Student: The nanobody covers a surface made from the end of the target's last helix, the first few residues of its chain, and a neighboring strand. The target is a thioredoxin family protein from Bdellovibrionales, and these are the two chains.
Target sequence: MADYKLVYFRGCPNYLPAEELLRSAGVKFESVCQDDLSNSDPLKNYSSPTLLINNKIVFGSEAVGGGCSMPLPSKEELLKILET
Starting nanobody: QVQLQESGGGLVEAGGSLRLSCLGSGLISDLQKVGWFRQAPGKEREFVASINFFLDRTNYADSVKGRFTISRDNAKNTVYLQMSSLKPEDTAVYYCAGKELGRPYVWGQGTQVTVSS

Here is the predicted structure of the unmutated complex.
């Protein structure tokens, strides 16, 4: 079973849309709030929101100090990525 | 780095059954999907079946639906192709192939299946 992690920080306006995207795609995932992590946790090094599957970025970025303004893929775009 | 090895091929009578195995050198559960393909003499390689681990979805070519079943056993690091009601036209070299997200397929060496009438 693939390891889906949706990484975000508290208050990010794109977190709930990203959560809904994953739910609508029918995938099981773990949400990881960066504010709850230790300062040394490598998951703090991602923008919000970032989807990781088996530790590879599907959408989002590896960005220190990144904001929460990146556009999300559509459901169709996400499913195409996962299918191909 | 990931390598795939097919086994279980052989000669079988029409109407018979055979199970192919695809063993990975690395964890196959880390792959996005694994598929079975086949190539008969003088024909192009064709899709047979796949299992997508990200979507928990299986797919089959129309020619094998209802006769072939793809499955996995994570404890044995193996993907199987259970073939039933075999026909002479199923005669081919069968390849397993797997891919990681964003990377091309990695192919096994192939295993011969011959179905006699």
How does the starting design hold that surface?

Tutor: Residues are numbered straight along each chain, not by an antibody scheme. At the helix end, the binder's Gln32 and Lys33 in CDR1 and Asn52 in CDR2 use their side chains to hydrogen-bond to the target's backbone: Gln32 at Ile81 and Leu82, Lys33 at Glu83, Asn52 at Leu82. Lys99 in CDR3 does the same at Thr84. Also in CDR2, Phe54 rests on the target's Ala2 and Ile53 while its own backbone bonds to Tyr4, Leu55 lies against Leu82 and Glu83, and Arg57 forms a salt bridge with Glu83. One caution: structures and binding verdicts alike are computed, each verdict resting on a score for a modeled interface, and nothing here is measured.

Student: The first step makes two substitutions, Phe54 to Gly in CDR2 and Leu101 to Lys in CDR3. What happens?

Tutor: The predicted effect is strongly negative, so the starting design remains the baseline. Phe54 covers Ala2 and Ile53, and Leu101 only grazes Val58 and Ile81. With both changed, the model finds no dependable placement for the binder. Glycine has no side chain to cover a greasy patch, which probably hurts, but the lysine arrives in the same step and the two can't be separated.

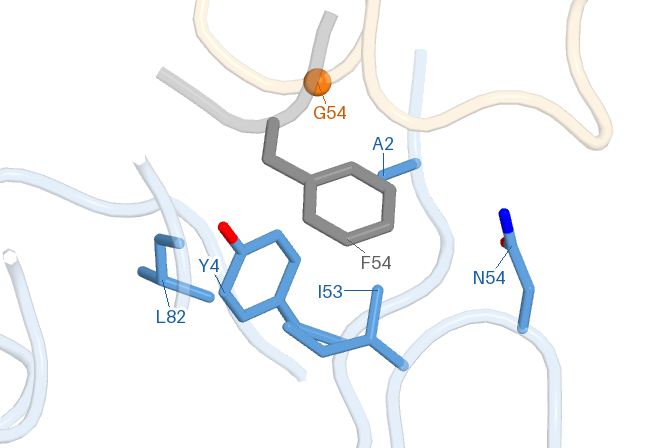
Phe54 to Gly laid onto the earlier design's pose, with the old side chain gray, the new residue orange and the target's Ala2, Tyr4, Ile53, Asn54 and Leu82 blue. Only one of the repeated predictions is pictured each time, with dashes for its possible hydrogen bonds; a bond that most other predictions lack is treated as absent in the text.

Student: Next is a single substitution in CDR1, Gln32 to His. Does it matter?

Tutor: Yes, and the predicted effect is positive: this design becomes the baseline. Gln32 bonds to the backbone of Ile81 and Leu82. His32 keeps the bond at Leu82, gives up the one at Ile81, and lies against Thr84, where Lys99 loses its packing but keeps its hydrogen bond. A likely reason is that histidine offers both a polar group and a flat ring, so one residue can bond and pack.

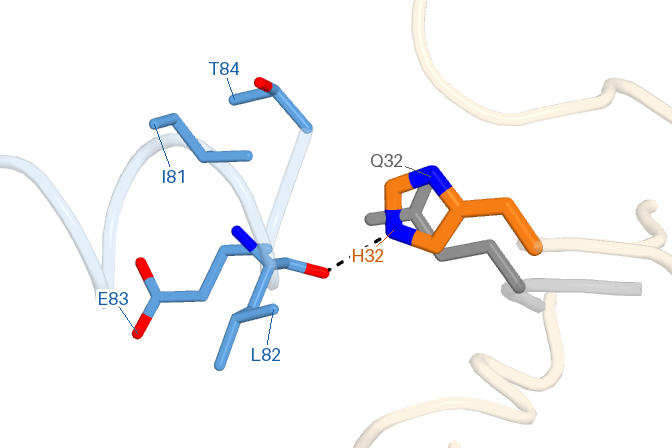
Gln32 to His, with the target's Ile81, Leu82, Glu83 and Thr84.

Student: Now Lys33 to Ser in CDR1 together with Leu55 to Gln in CDR2?

Tutor: Strongly negative, by prediction, and the His32 design stays as the baseline. Before the step, Lys33 bonds to the backbone of Glu83 and Leu55 lies on Leu82 and Glu83. Afterward the modeled interface can't be trusted at either position. Serine is much shorter than lysine and glutamine is more polar than leucine, so either could plausibly be at fault; the pair doesn't say which.

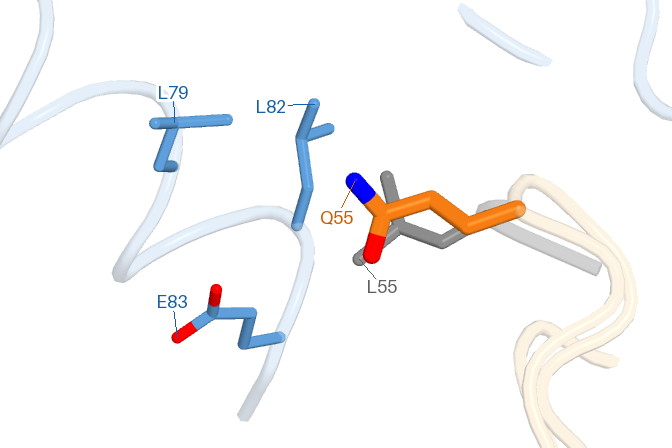
Leu55 to Gln laid onto the earlier design's pose, with the target's Leu79, Leu82 and Glu83.

Student: What about two CDR2 neighbors at once, Phe54 to Lys and Leu55 to Tyr?

Tutor: The model predicts a large negative effect, and the baseline is unchanged. In the baseline, Phe54 now packs on Ile53 and Leu82, with its backbone still bonded to Tyr4, and Leu55 sits beside it on Leu82 and Glu83. The new pair yields no reliable arrangement. Putting a charged lysine where an aromatic ring met greasy residues is a plausible cause, though the tyrosine next door may share the blame.

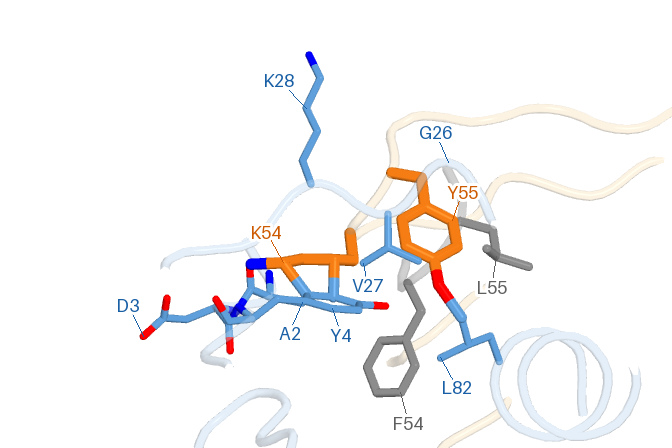
Phe54 to Lys and Leu55 to Tyr, with the target's Ala2, Asp3, Tyr4, Gly26, Val27, Lys28 and Leu82.

Student: Another CDR2 pair: Leu55 to Arg and Arg57 to Ile. The positive charge moves from one position to the other. Is that tolerated?

Tutor: Not according to the prediction, which is strongly negative; the baseline holds. Arg57 forms the salt bridge with the target's Glu83, and Leu55 packs on Leu82 and Glu83. Once they are changed, the binder has no well-defined seat. Isoleucine carries no charge and can't form that salt bridge, which probably contributes, but the arginine at 55 is not tested apart from it.

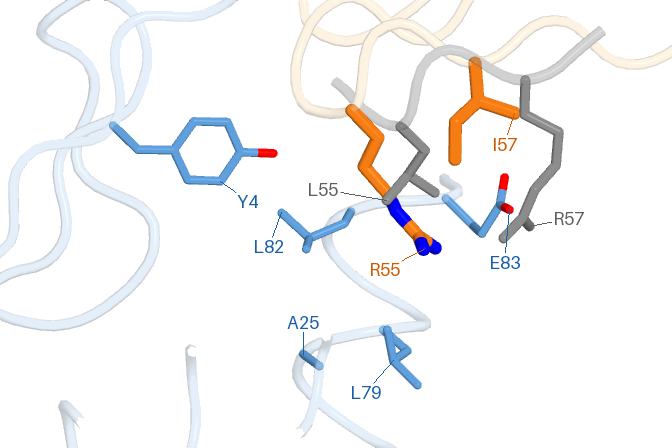
Leu55 to Arg and Arg57 to Ile, with the target's Tyr4, Ala25, Leu79, Leu82 and Glu83.

Student: This step puts the original residue back in CDR1, His32 to Gln, and adds Phe54 to Ile in CDR2. How does it fare?

Tutor: Badly: the predicted effect is negative and large, so His32 and Phe54 both stay in the baseline. His32 bonds to the backbone of Leu82 and packs on Thr84; Phe54 packs on Ile53 and Leu82. The variant's contacts can't be read with any confidence. Gln32 was workable in the starting design, so suspicion leans toward isoleucine, which is greasy but lacks an aromatic ring. That remains an inference from a paired change.

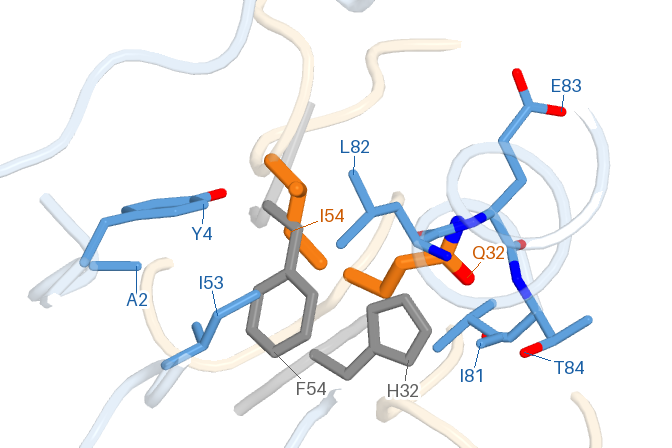
Phe54 to Ile and His32 to Gln, with the target's Ala2, Tyr4, Ile53, Ile81, Leu82, Glu83 and Thr84.

Student: And Phe54 to Met with Leu55 to Ala, again side by side in CDR2?

Tutor: The predicted effect is again strongly negative, and the baseline stays put. Phe54 and Leu55 together cover Ile53, Leu82 and part of Glu83. The substituted loop no longer gives a dependable interface. Both new residues are nonpolar, so polarity is not the obvious problem; lost size at 55 and a lost ring at 54 are the likelier ones, with no way to divide the effect between them.

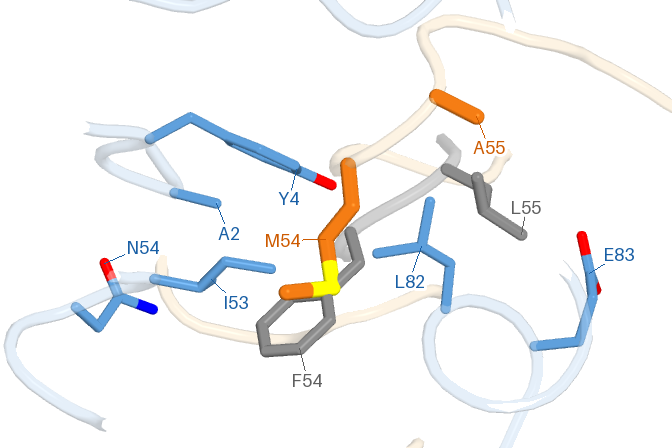
Phe54 to Met and Leu55 to Ala, with the target's Ala2, Tyr4, Ile53, Asn54, Leu82 and Glu83.

Student: Two arginines in CDR1, then: Ser29 to Arg and His32 to Arg?

Tutor: That costs a great deal in the prediction, a strongly negative effect, and neither arginine is kept. Ser29 has only a slight touch on the target's Asn54, whereas His32 both bonds at Leu82 and packs on Thr84. Neither arginine ends up in a position the model can vouch for. Arginine can hydrogen-bond, so the trouble may be its greater bulk and charge, but which arginine does the harm is unresolved.

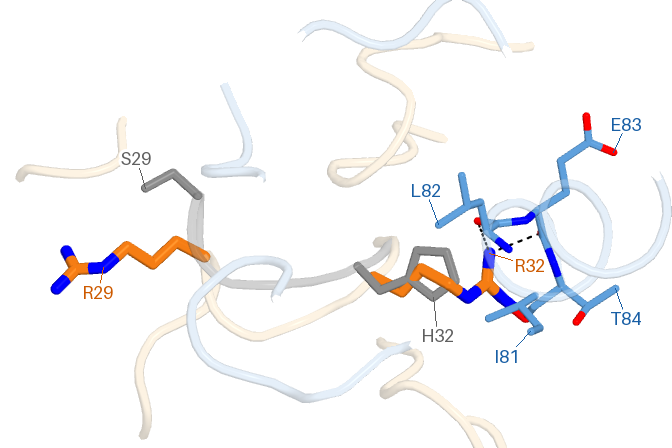
His32 to Arg and Ser29 to Arg, with the target's Ile81, Leu82, Glu83 and Thr84.

Student: The next pair spans two loops, Lys33 to Asn in CDR1 and Glu100 to Tyr in CDR3. What is the verdict?

Tutor: Strongly negative as a predicted effect, with no change to the baseline. Lys33 bonds to the backbone of Glu83, and Glu100 makes a salt bridge with the target's Lys56. The model can't place the altered binder with assurance. Tyrosine has no negative charge to pair with Lys56, and asparagine is shorter than lysine; either loss could matter, and the step doesn't separate them.

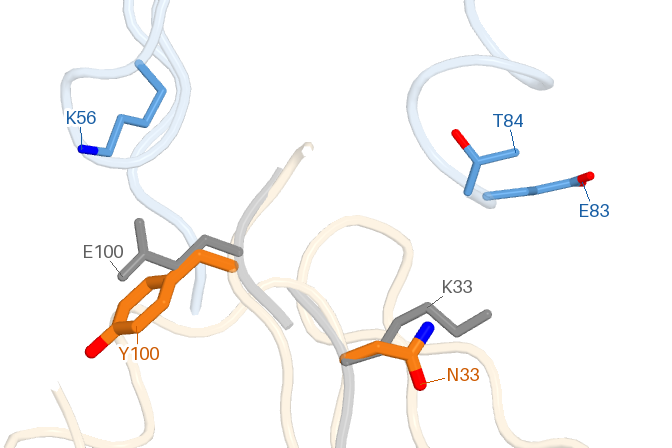
Lys33 to Asn and Glu100 to Tyr, with the target's Lys56, Glu83 and Thr84.

Student: Suppose the charge at 33 is kept: Lys33 to Arg, along with Asp56 to Gly in CDR2.

Tutor: Even so, the predicted effect is strongly negative and the baseline remains. Lys33 holds the backbone of Glu83, while Asp56 packs on the target's Met1. Neither contact can be relied on in the variant. Glycine has no side chain to cover Met1, which may be part of it, and arginine may not fit where lysine does. Both ideas are tentative, because the changes come together.

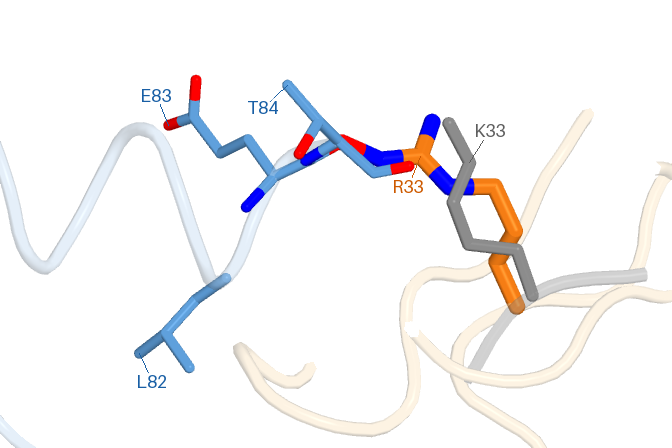
Lys33 to Arg, with the target's Leu82, Glu83 and Thr84.

Student: Now two acidic residues, Asn52 to Asp in CDR2 and Lys99 to Glu in CDR3?

Tutor: By prediction this is strongly negative, and the baseline keeps Asn52 and Lys99. Asn52 bonds to the backbone of Leu82 and Lys99 to that of Thr84, so both sit at the helix end. With two acids there, the model has no settled binding arrangement. Added negative charge close to the target's Glu83 is probably unwelcome, though each acid's share is unknown.

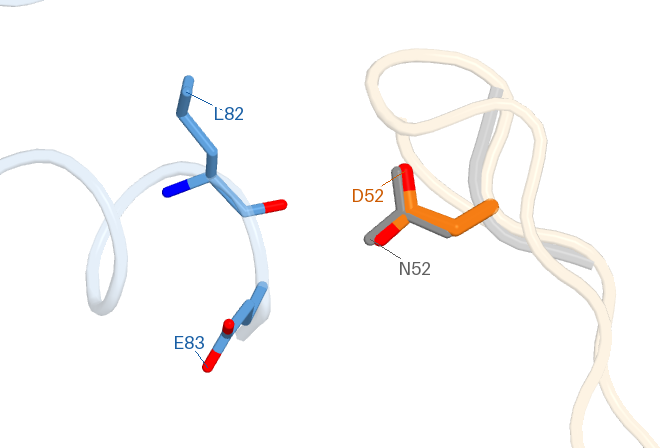
Asn52 to Asp laid onto the earlier design's pose, with the target's Leu82 and Glu83.

Student: Here is a substitution on its own: His32 to Ile in CDR1.

Tutor: The predicted effect is strongly negative, and this time one residue accounts for all of it. His32 stays in the baseline. It had bonded to the backbone of Leu82 and packed on Thr84; with isoleucine, no trustworthy interface remains. Isoleucine's side chain can't hydrogen-bond, so greasy bulk alone is probably not enough here.

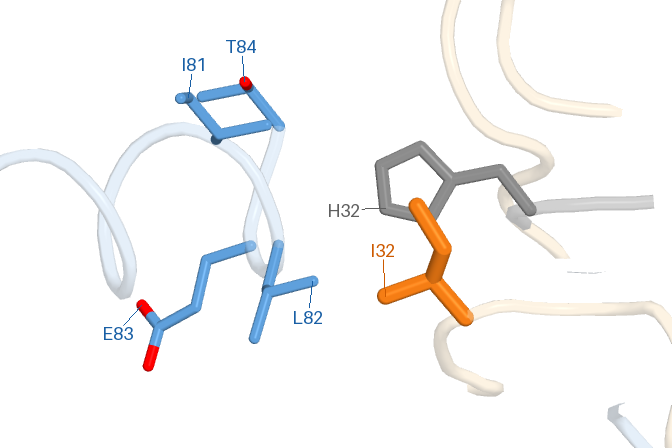
His32 to Ile, with the target's Ile81, Leu82, Glu83 and Thr84.

Student: Another single one in CDR1, Asp30 to Lys, which reverses a charge. What does that do?

Tutor: Very little: the predicted effect is neutral, neither positive nor negative, and the baseline keeps Asp30. Asp30 only skims the target's Asn54, while Lys30 packs against it. The longer side chain presumably reaches further, yet the extra contact brings no predicted gain.

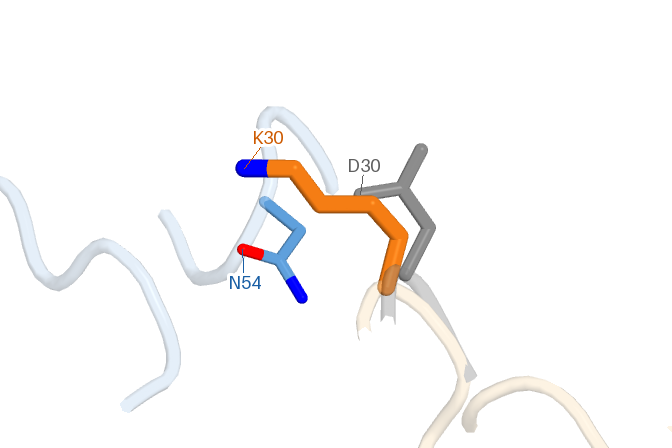
Asp30 to Lys, with the target's Asn54.

Student: Then His32 to Pro and Lys33 to Arg, adjacent in CDR1?

Tutor: Strongly negative in the prediction, so the baseline stands. His32 serves Leu82 and Thr84, and Lys33 serves the backbone of Glu83. After the double change, the binder's position is too uncertain to interpret. Proline's side chain can't hydrogen-bond and it stiffens the loop, a plausible cause, but the arginine beside it clouds the reading.

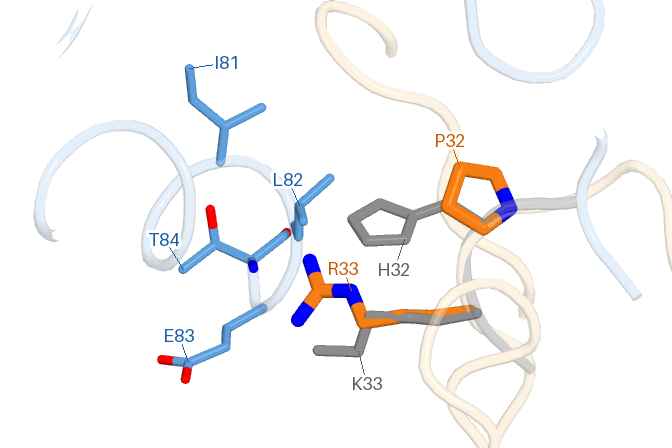
Lys33 to Arg and His32 to Pro laid onto the earlier design's pose, with the target's Ile81, Leu82, Glu83 and Thr84.

Student: What if Ser29 to Arg is combined with Phe54 to Glu in CDR2?

Tutor: The effect is predicted to be negative, and heavily so; nothing is carried forward. Ser29 has little contact with Asn54, but Phe54 packs on Ile53 and Leu82. No credible interface survives in the variant. A charged glutamate is a poor match for those greasy residues, which probably matters, although the arginine at 29 can't be cleared.

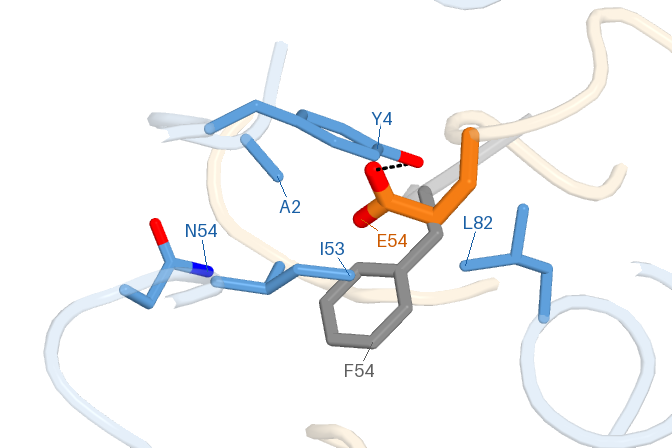
Phe54 to Glu, with the target's Ala2, Tyr4, Ile53, Asn54 and Leu82.

Student: Position 30 returns, with Asp30 to Gln in CDR1 and Gly102 to Arg in CDR3.

Tutor: The predicted effect is positive, and both substitutions enter the baseline. Gln30 packs on Asn54, which Asp30 hardly reached. Gly102 had no lasting contact, while the side chain of Arg102 bonds to the backbone of Ile57 and Val58 on the target's strand. Those new bonds are a likely source of the gain, since glycine has no side chain to make them. Still, the two changes are never tested separately.

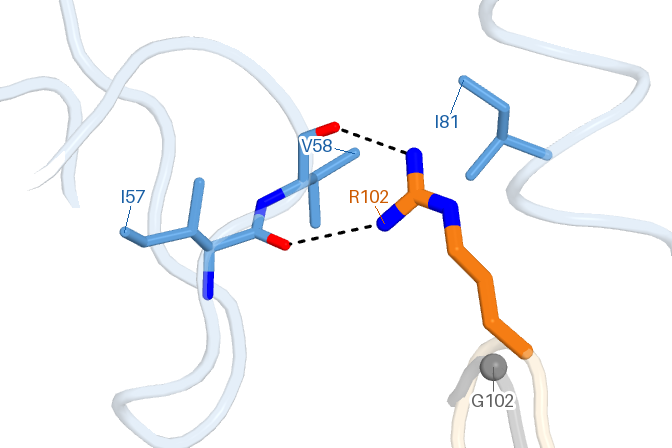
Gly102 to Arg, with the target's Ile57, Val58 and Ile81.

Student: Lys33 to Gly, alone this time?

Tutor: Strongly negative, the model predicts, and Lys33 stays. Its side chain bonds to the backbone of Glu83; glycine has none to do so, and the modeled complex loses its definition. That missing bond is the probable reason. Here, at least, the penalty belongs to position 33 alone.

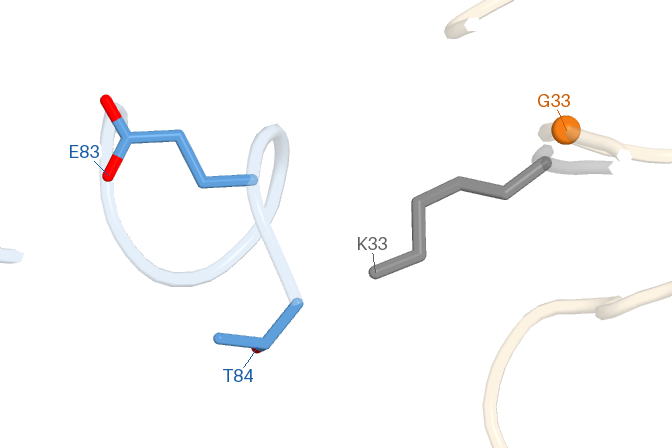
Lys33 to Gly laid onto the earlier design's pose, with the target's Glu83 and Thr84.

Student: Phe54 to Tyr in CDR2, then, with Arg103 to Glu in CDR3?

Tutor: The predicted effect is positive, and the design with both becomes the baseline. Tyr54 keeps what Phe54 has at this point: packing on Ile53 and a bond from its own backbone to Tyr4. Residue 103 has no stable contact with the target before or after. The contacts therefore don't explain the gain, and it can't be assigned to either substitution. What the step does show is that another aromatic residue is accepted at 54.

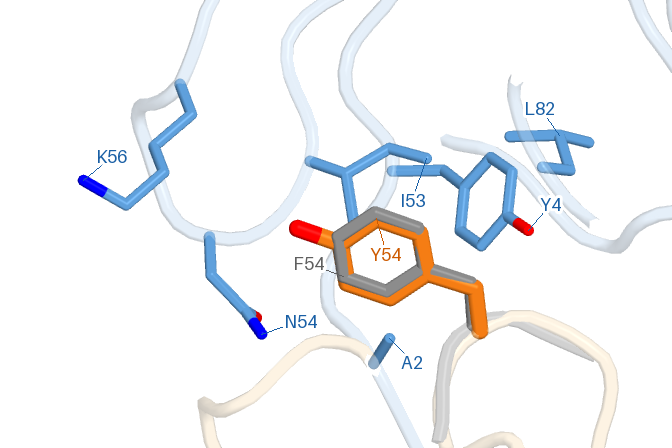
Phe54 to Tyr, with the target's Ala2, Tyr4, Ile53, Asn54, Lys56 and Leu82.

Student: And His32 to Pro by itself?

Tutor: On its own it still has a strongly negative predicted effect, so His32 is retained. Pro32 does pack on Thr84, and Tyr54 picks up packing on Leu82. Against that, the bond from residue 32 to Leu82 disappears, as do the bond from Gln30's backbone to Asn54 and the one from Lys99 to Thr84. Proline's side chain can't hydrogen-bond, so packing alone seems a poor substitute.

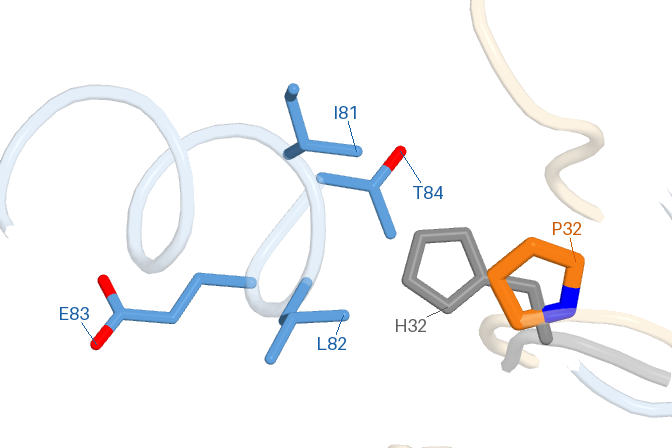
His32 to Pro, with the target's Ile81, Leu82, Glu83 and Thr84.

Student: So which design ends up best?

Tutor: The baseline from the step that brought in Tyr54 and Glu103. It differs from the start by Asp30 to Gln, Gln32 to His, Phe54 to Tyr, Gly102 to Arg and Arg103 to Glu, and it is predicted to bind far better than the start.
Final nanobody: QVQLQESGGGLVEAGGSLRLSCLGSGLISQLHKVGWFRQAPGKEREFVASINFYLDRTNYADSVKGRFTISRDNAKNTVYLQMSSLKPEDTAVYYCAGKELREPYVWGQGTQVTVSS

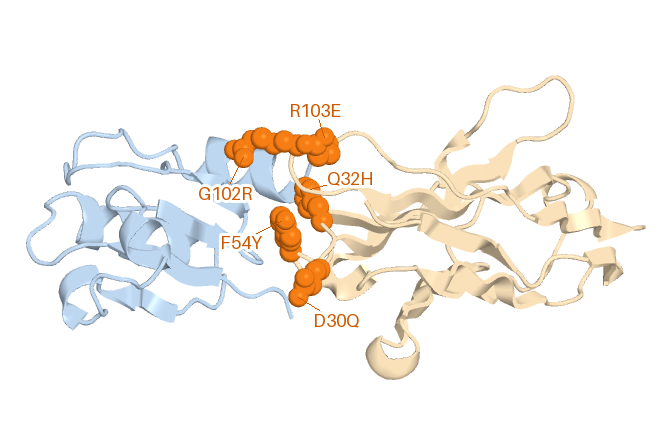
The whole final complex, with the target pale blue, the binder pale orange and the side chains that differ from the start as orange spheres.

Student: What does this target seem to want from a binder?

Tutor: Above all, the predictions favor side chains that hydrogen-bond to the exposed backbone at the helix end, from Leu82 to Thr84. Position 32 does best with histidine, which bonds and packs; isoleucine and proline each fail alone. Position 33 favors lysine: glycine fails alone, and serine, asparagine and arginine appear only in failing pairs. Asn52 and Lys99 look worth keeping, though acids there were tried only together.

Around Ile53, the predictions favor an aromatic residue at 54. Phenylalanine and tyrosine both work, while glycine, lysine, isoleucine, methionine and glutamate all occur in failing pairs. Leucine at 55 suits Leu82 and Glu83; glutamine, tyrosine, arginine and alanine fare badly there, always with a partner change.

Charges should face their opposites: Arg57 toward Glu83, and Glu100 toward Lys56. Asp56 against Met1 and Leu101 against Val58 also belong to the final interface. The evidence for all four is softer, because each was changed only as part of a pair.

At the edges there is more freedom. Position 30 accepts lysine without gain, and glutamine sits there in an improved design. Arginine at 102 looks useful for reaching the backbone of Ile57 and Val58, though its benefit was never isolated. Glutamate at 103 has no contact to explain any benefit. The safest reading is to leave the helix-end bonds and the aromatic residue at 54 intact, and to explore around them one substitution at a time.